# Mutating a minibinder against a cyanobacterial S1 domain protein

The target was an S1 RNA-binding domain-containing protein from Cyanophyceae.

Target sequence: MNSNLSSLSPGDIVIGKVVSLEPGGALIDIGAPTAIFLPIWEMSINEIDSPEEVLQLNETREFLVVVNDYDIEGNLMVSLSLRQLEKKLAWERVCQMQAENVTVYARVIEAKRYSVLVEIEGLYGTIYNYYLCSRELNGQLIGEELFIKILKVDEHLNRLLLSYSGALALDEQIKH

Starting binder: MTEEQLVEALVKFDDWVKRQGFSEDKTDQAFTEFFKIVDKVKAGEIGYEEFLKQVAELQKELQ

All structures and changes in binding described here were predicted by computation, and none was measured.

## T27→A

The first mutation, T27→A in the binder's second helix, was predicted to be helpful. Alanine kept threonine's contact with the target's Y114, and binder E24 gained a contact with target K112. A smaller side chain may have let the helix settle more comfortably against the ring. This mutant became the current lead.

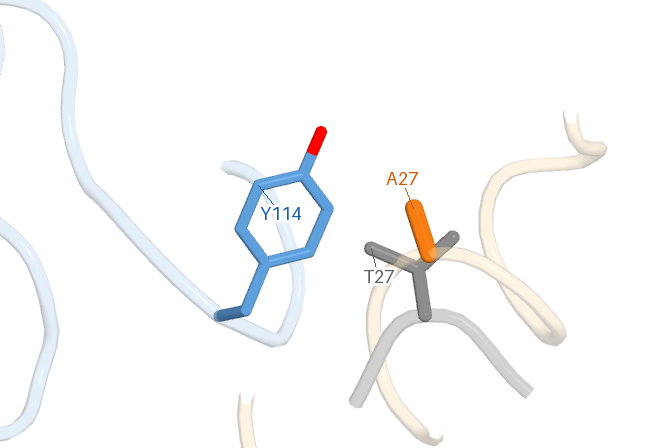
T27→A beside target Y114, with the old side chain in gray, the new in orange and target residues in blue. Only one of the repeated predictions is pictured each time, with dashes for its possible hydrogen bonds; some don't hold up in repeat predictions, and the text doesn't count them.

## K18→W and K42→Y

Together, K18→W and K42→Y were predicted to be very harmful. K42 had formed a hydrogen bond to target Y130 and a salt bridge to target D171, whereas tyrosine only grazed Y130. W18 found no steady partner, and binder D15 lost its salt bridge to target R159. Either mutation could have been responsible.

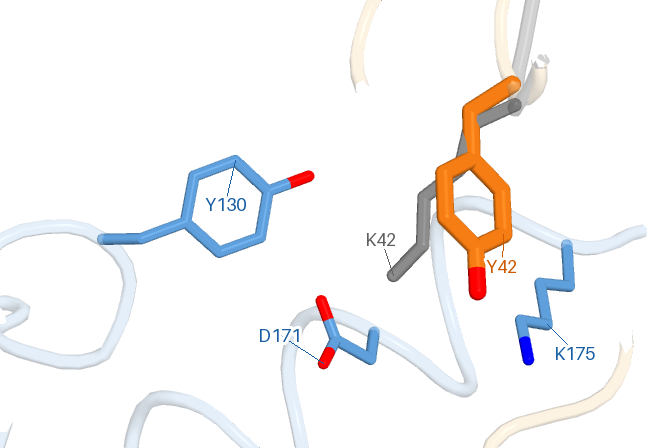
K42→Y with target Y130, D171 and K175.

## A27→E

The prediction for A27→E was harmful. Glutamate added a hydrogen bond to target Y114, but binder E24 lost its own to the backbone of target R113. As with threonine, a larger polar group here apparently suited the surroundings less well than alanine.

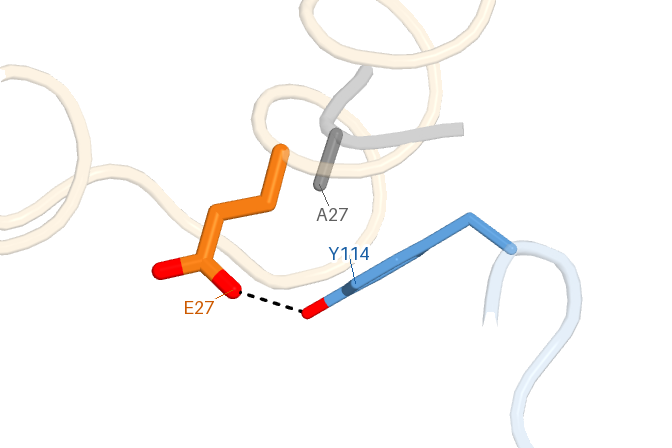
A27→E beside target Y114.

## E3→T, D14→E, D15→E and A27→L

Combining E3→T, D14→E, D15→E and A27→L was predicted to be harmful. Position 3, in the first helix, gave up a hydrogen bond to target Y131, while both new glutamates kept salt bridges to target R159. L27 still touched target Y114, but binder E24 again lost its backbone hydrogen bond. Bulk at 27 was a plausible cause, though not an isolated one.

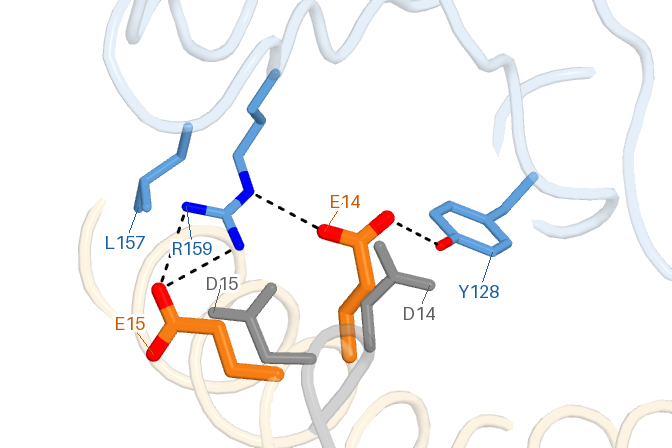
D14→E and D15→E with target Y128, L157 and R159.

## F31→I

On its own, F31→I was predicted to be harmful. The phenylalanine in the second helix had touched both Y114 and Y128 of the target, but isoleucine reached only Y128. Binder E24, D25 and A27 also lost contacts with target R113 and Y114. A flat ring probably spanned the two tyrosines better than a short, branched chain.

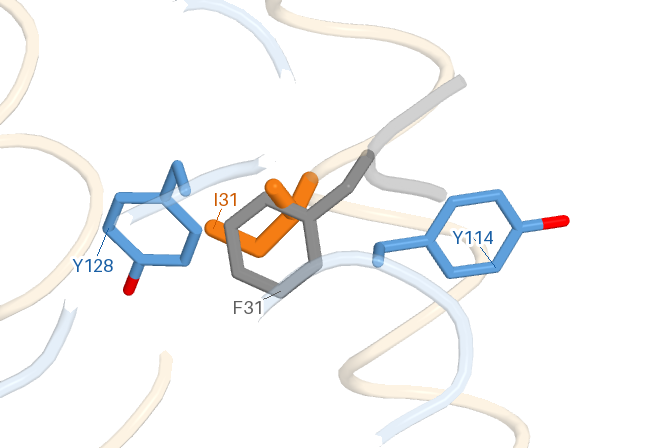
F31→I with target Y114 and Y128.

## K18→M

K18→M also came out as harmful in the prediction. It replaced a positive charge near target R159 with a nonpolar contact, and new salt bridges appeared elsewhere. However, binder D15 lost its bridge to R159, and E24 lost its contacts. Lysine, about one helical turn from D15, may have helped hold that aspartate in place.

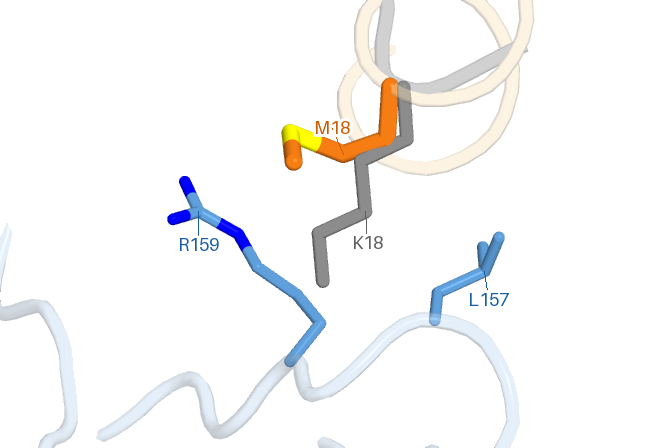
K18→M near target L157 and R159, with the old binder laid onto the new pose.

## F35→M

Making F35→M was predicted to be very harmful. Phenylalanine had rested against target Y128 and Y130, while methionine kept only Y130. Further along the second helix, binder E24 and A27 lost contacts too, suggesting that the rigid ring helped seat the whole helix.

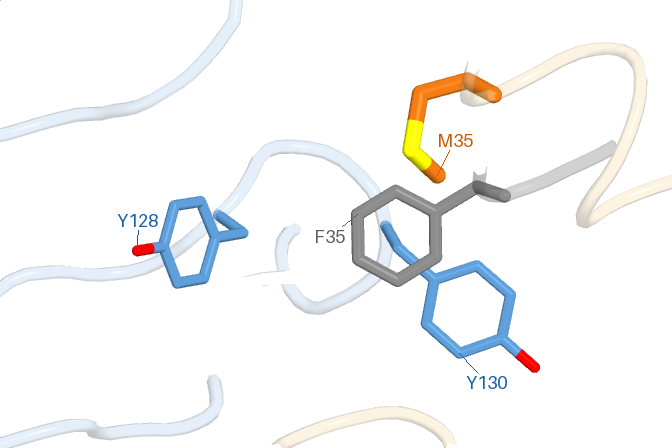
F35→M with target Y128 and Y130.

## E3→Q and L6→E

The pair E3→Q and L6→E was predicted to be helpful. The hydrogen bond to target Y131 passed from position 3 to position 6, where leucine had made only glancing contact. Q3 brushed target L151 and L168, while binder F35 gained contact with Y131 and binder D39 with target Y130. Glutamate at 6 may have been better placed to meet the tyrosine, although the two mutations were never separated. This mutant became the current lead.

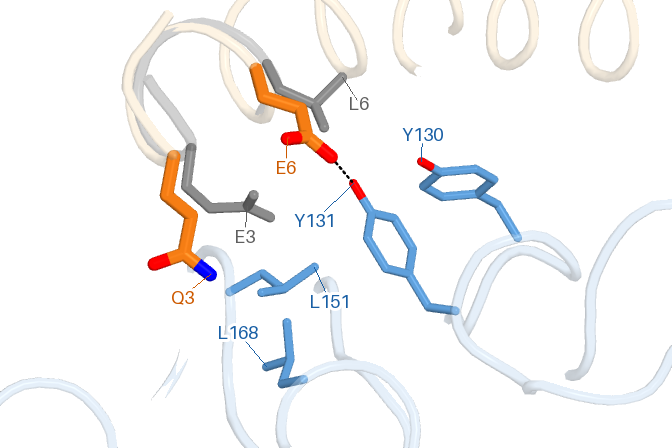
E3→Q and L6→E with target Y130, Y131, L151 and L168.

## V7→S and K18→L

V7→S with K18→L was predicted to be harmful. Valine had nestled against target L151 and K152, a spot that the small, polar serine hardly filled. L18 touched target R159, but binder D15 lost its salt bridge there, as with methionine. Both changes may have contributed.

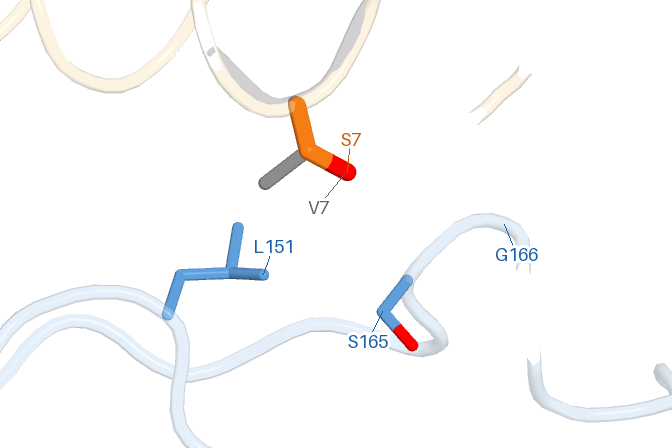
V7→S near target L151, S165 and G166, with the old binder laid onto the new pose.

## D39→E

D39→E was predicted to be harmless but brought no gain. Both acids lay against target Y130 and hydrogen-bonded to it, so the extra methylene seemed easily accommodated. The current lead kept aspartate.

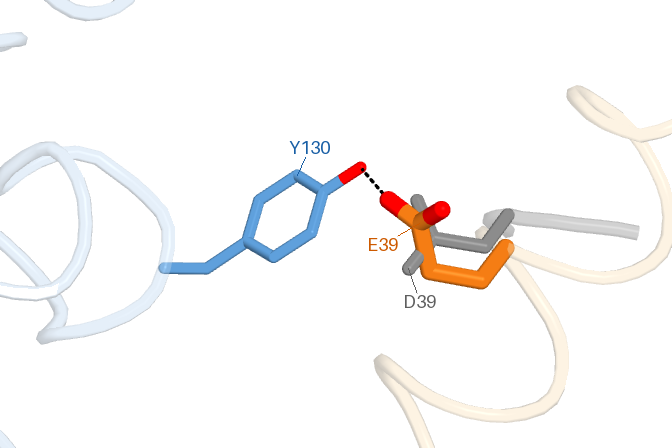
D39→E beside target Y130.

## V7→S, K18→G, F35→M and K42→T

The mutant carrying V7→S, K18→G, F35→M and K42→T was predicted to be very harmful. No reliable bound arrangement emerged, so its contacts could not be interpreted. F35→M had been costly alone, and glycine tends to destabilize helices, but the blame could not be divided.

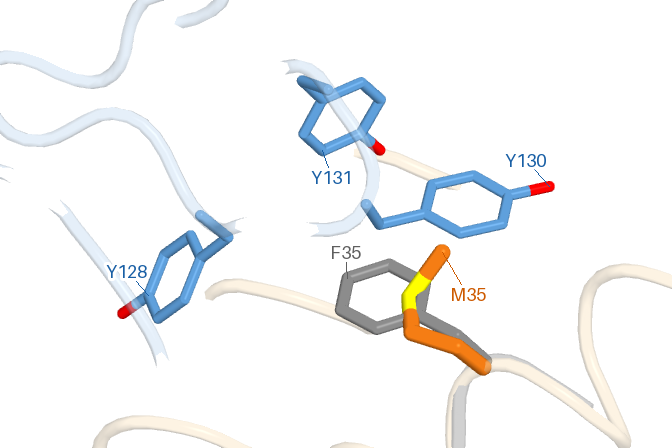
F35→M with target Y128, Y130 and Y131, with the mutant laid onto the earlier design's pose.

## K42→R

The predicted effect of K42→R was neutral. Arginine leaned against target Y130 instead of hydrogen-bonding to it, which suggested that this bond was dispensable. Lysine stayed in the current lead.

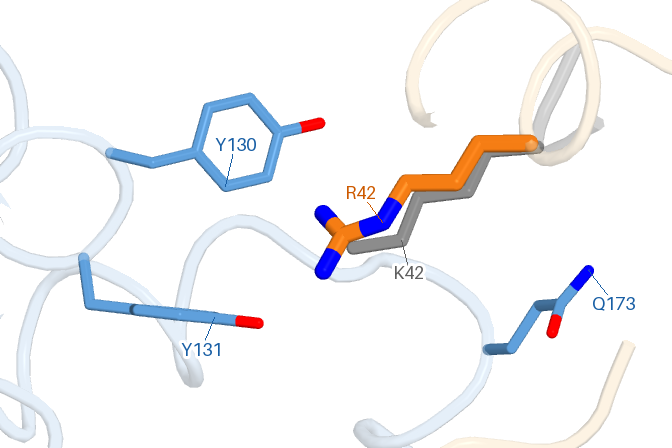
K42→R with target Y130, Y131 and Q173.

## D14→E, D39→Y, V41→N and K53→R

As a group, D14→E, D39→Y, V41→N and K53→R were predicted to be helpful. E14 kept aspartate's hydrogen bond to target Y128 and added a salt bridge to target R159, while binder L10 gained contact with target L161. Position 39 left target Y130 and only skimmed target I174. Positions 41 and 53, the latter in the third helix, had no steady target contacts before or after.

Glutamate's longer reach was a possible explanation, but D14→E had also appeared in an earlier unfavorable combination and was never tested alone. All four mutations entered the current lead.

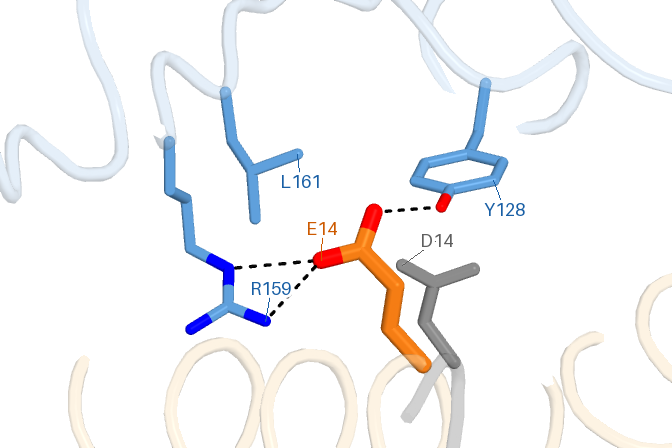
D14→E with target Y128, R159 and L161.

## V7→Y and V11→W

Introducing V7→Y and V11→W was predicted to be harmless, with no net benefit. Y7 extended valine's contacts to target Y131 and L161. W11 spread across target K152 to D154 and R159 to L161, where valine had touched only R159. The contacts did not explain why this broader coverage earned nothing, and the current lead kept both valines.

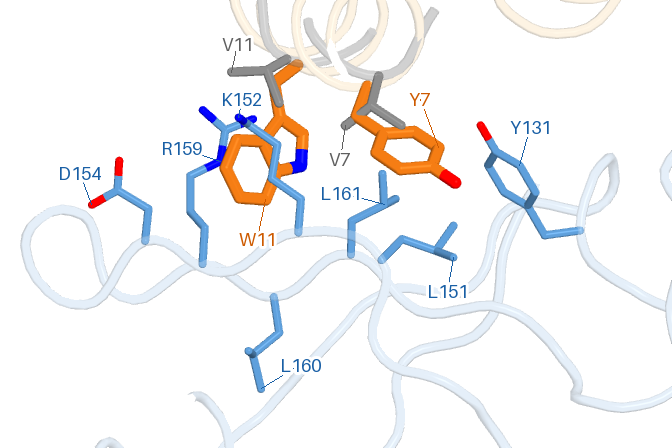
V7→Y and V11→W with target Y131, L151, K152, D154, R159, L160 and L161.

## V11→Q and F31→L

V11→Q plus F31→L was predicted to be very harmful. Position 11 shifted from target R159 to K152. Like isoleucine before it, L31 touched target Y128 but missed Y114, and binder A27 lost Y114 too. This again pointed to the ring at 31, though the polar glutamine may have added to the damage.

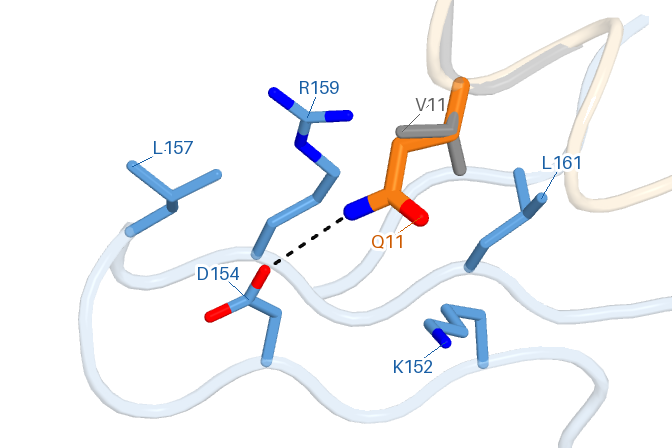
V11→Q with target K152, D154, L157, R159 and L161.

## Y39→R

Y39→R made no appreciable predicted difference and was not kept. Arginine lay against target Y130 instead of skimming I174, and binder K42 regained a salt bridge to target D171. Position 39 thus appeared tolerant of quite different chemistries.

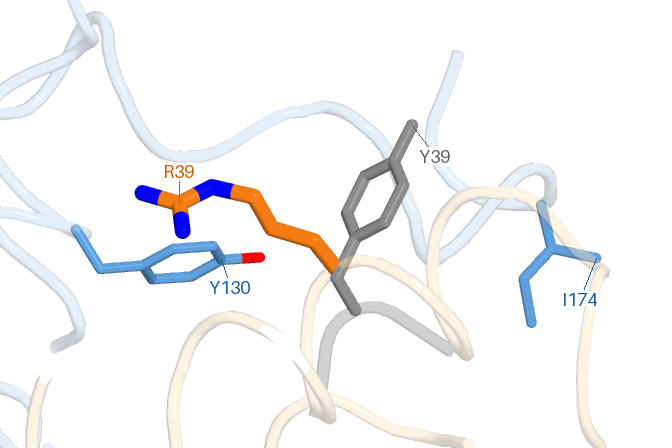
Y39→R with target Y130 and I174.

## V7→F and D15→Q

Pairing V7→F with D15→Q was predicted to be very harmful. F7 kept valine's contacts and added target Y131. The uncharged Q15 touched target L157 in place of the salt bridge to R159, and binder V11 also lost R159. Since a ring at 7 had been tolerated alongside W11, the missing charge was the likelier cause, though this remained an inference.

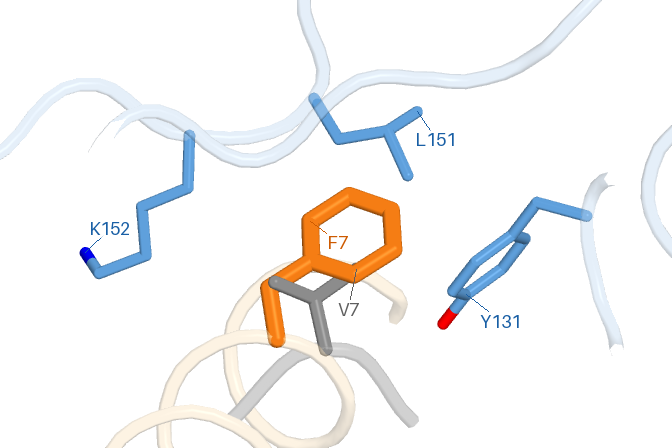
V7→F with target Y131, L151 and K152.

## The final design

The best design overall was the mutant that added D14→E, D39→Y, V41→N and K53→R to the earlier T27→A, E3→Q and L6→E. It was predicted to bind far better than the starting binder, with a confidently modelled interface.

Final binder: MTQEQEVEALVKFEDWVKRQGFSEDKADQAFTEFFKIVYKNKAGEIGYEEFLRQVAELQKELQ

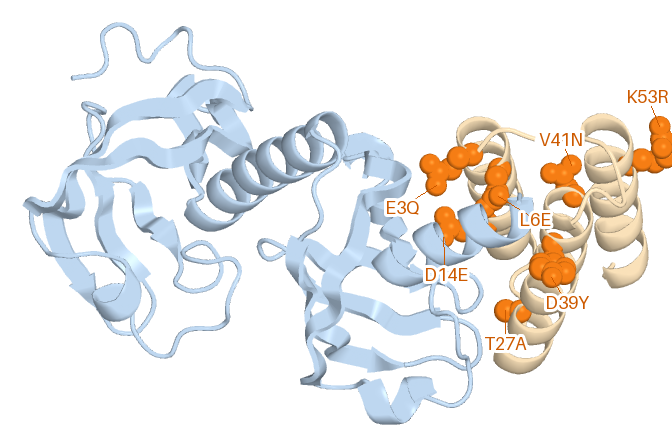
The final complex, with the target in pale blue, the binder in pale orange and side chains that differ from the start as orange spheres.

## What this target wants from a binder

In the binder's second helix, the predictions favored phenylalanines at 31 and 35, lying against the target's Y114, Y128, Y130 and Y131. They also favored a small alanine at 27. Nearby, binder E24, D25 and D28 engaged target R113, though they were never mutated.

In the first helix, the favored pattern was acids at 14 and 15 facing target R159, lysine at 18, and glutamate at 6 reaching target Y131. Nonpolar residues at 7, 10 and 11 covered target L151, K152, L161 and R159, and enlarging 7 and 11 together offered no predicted gain. Position 39 was permissive, and 42 accepted lysine or arginine.

The changes to avoid, by these predictions, were aliphatic replacements at 31 or 35, larger residues at 27 and nonpolar ones at 18. Polar residues at 7 or 11 and loss of the charge at 15 also looked risky, although they were tested only in combinations.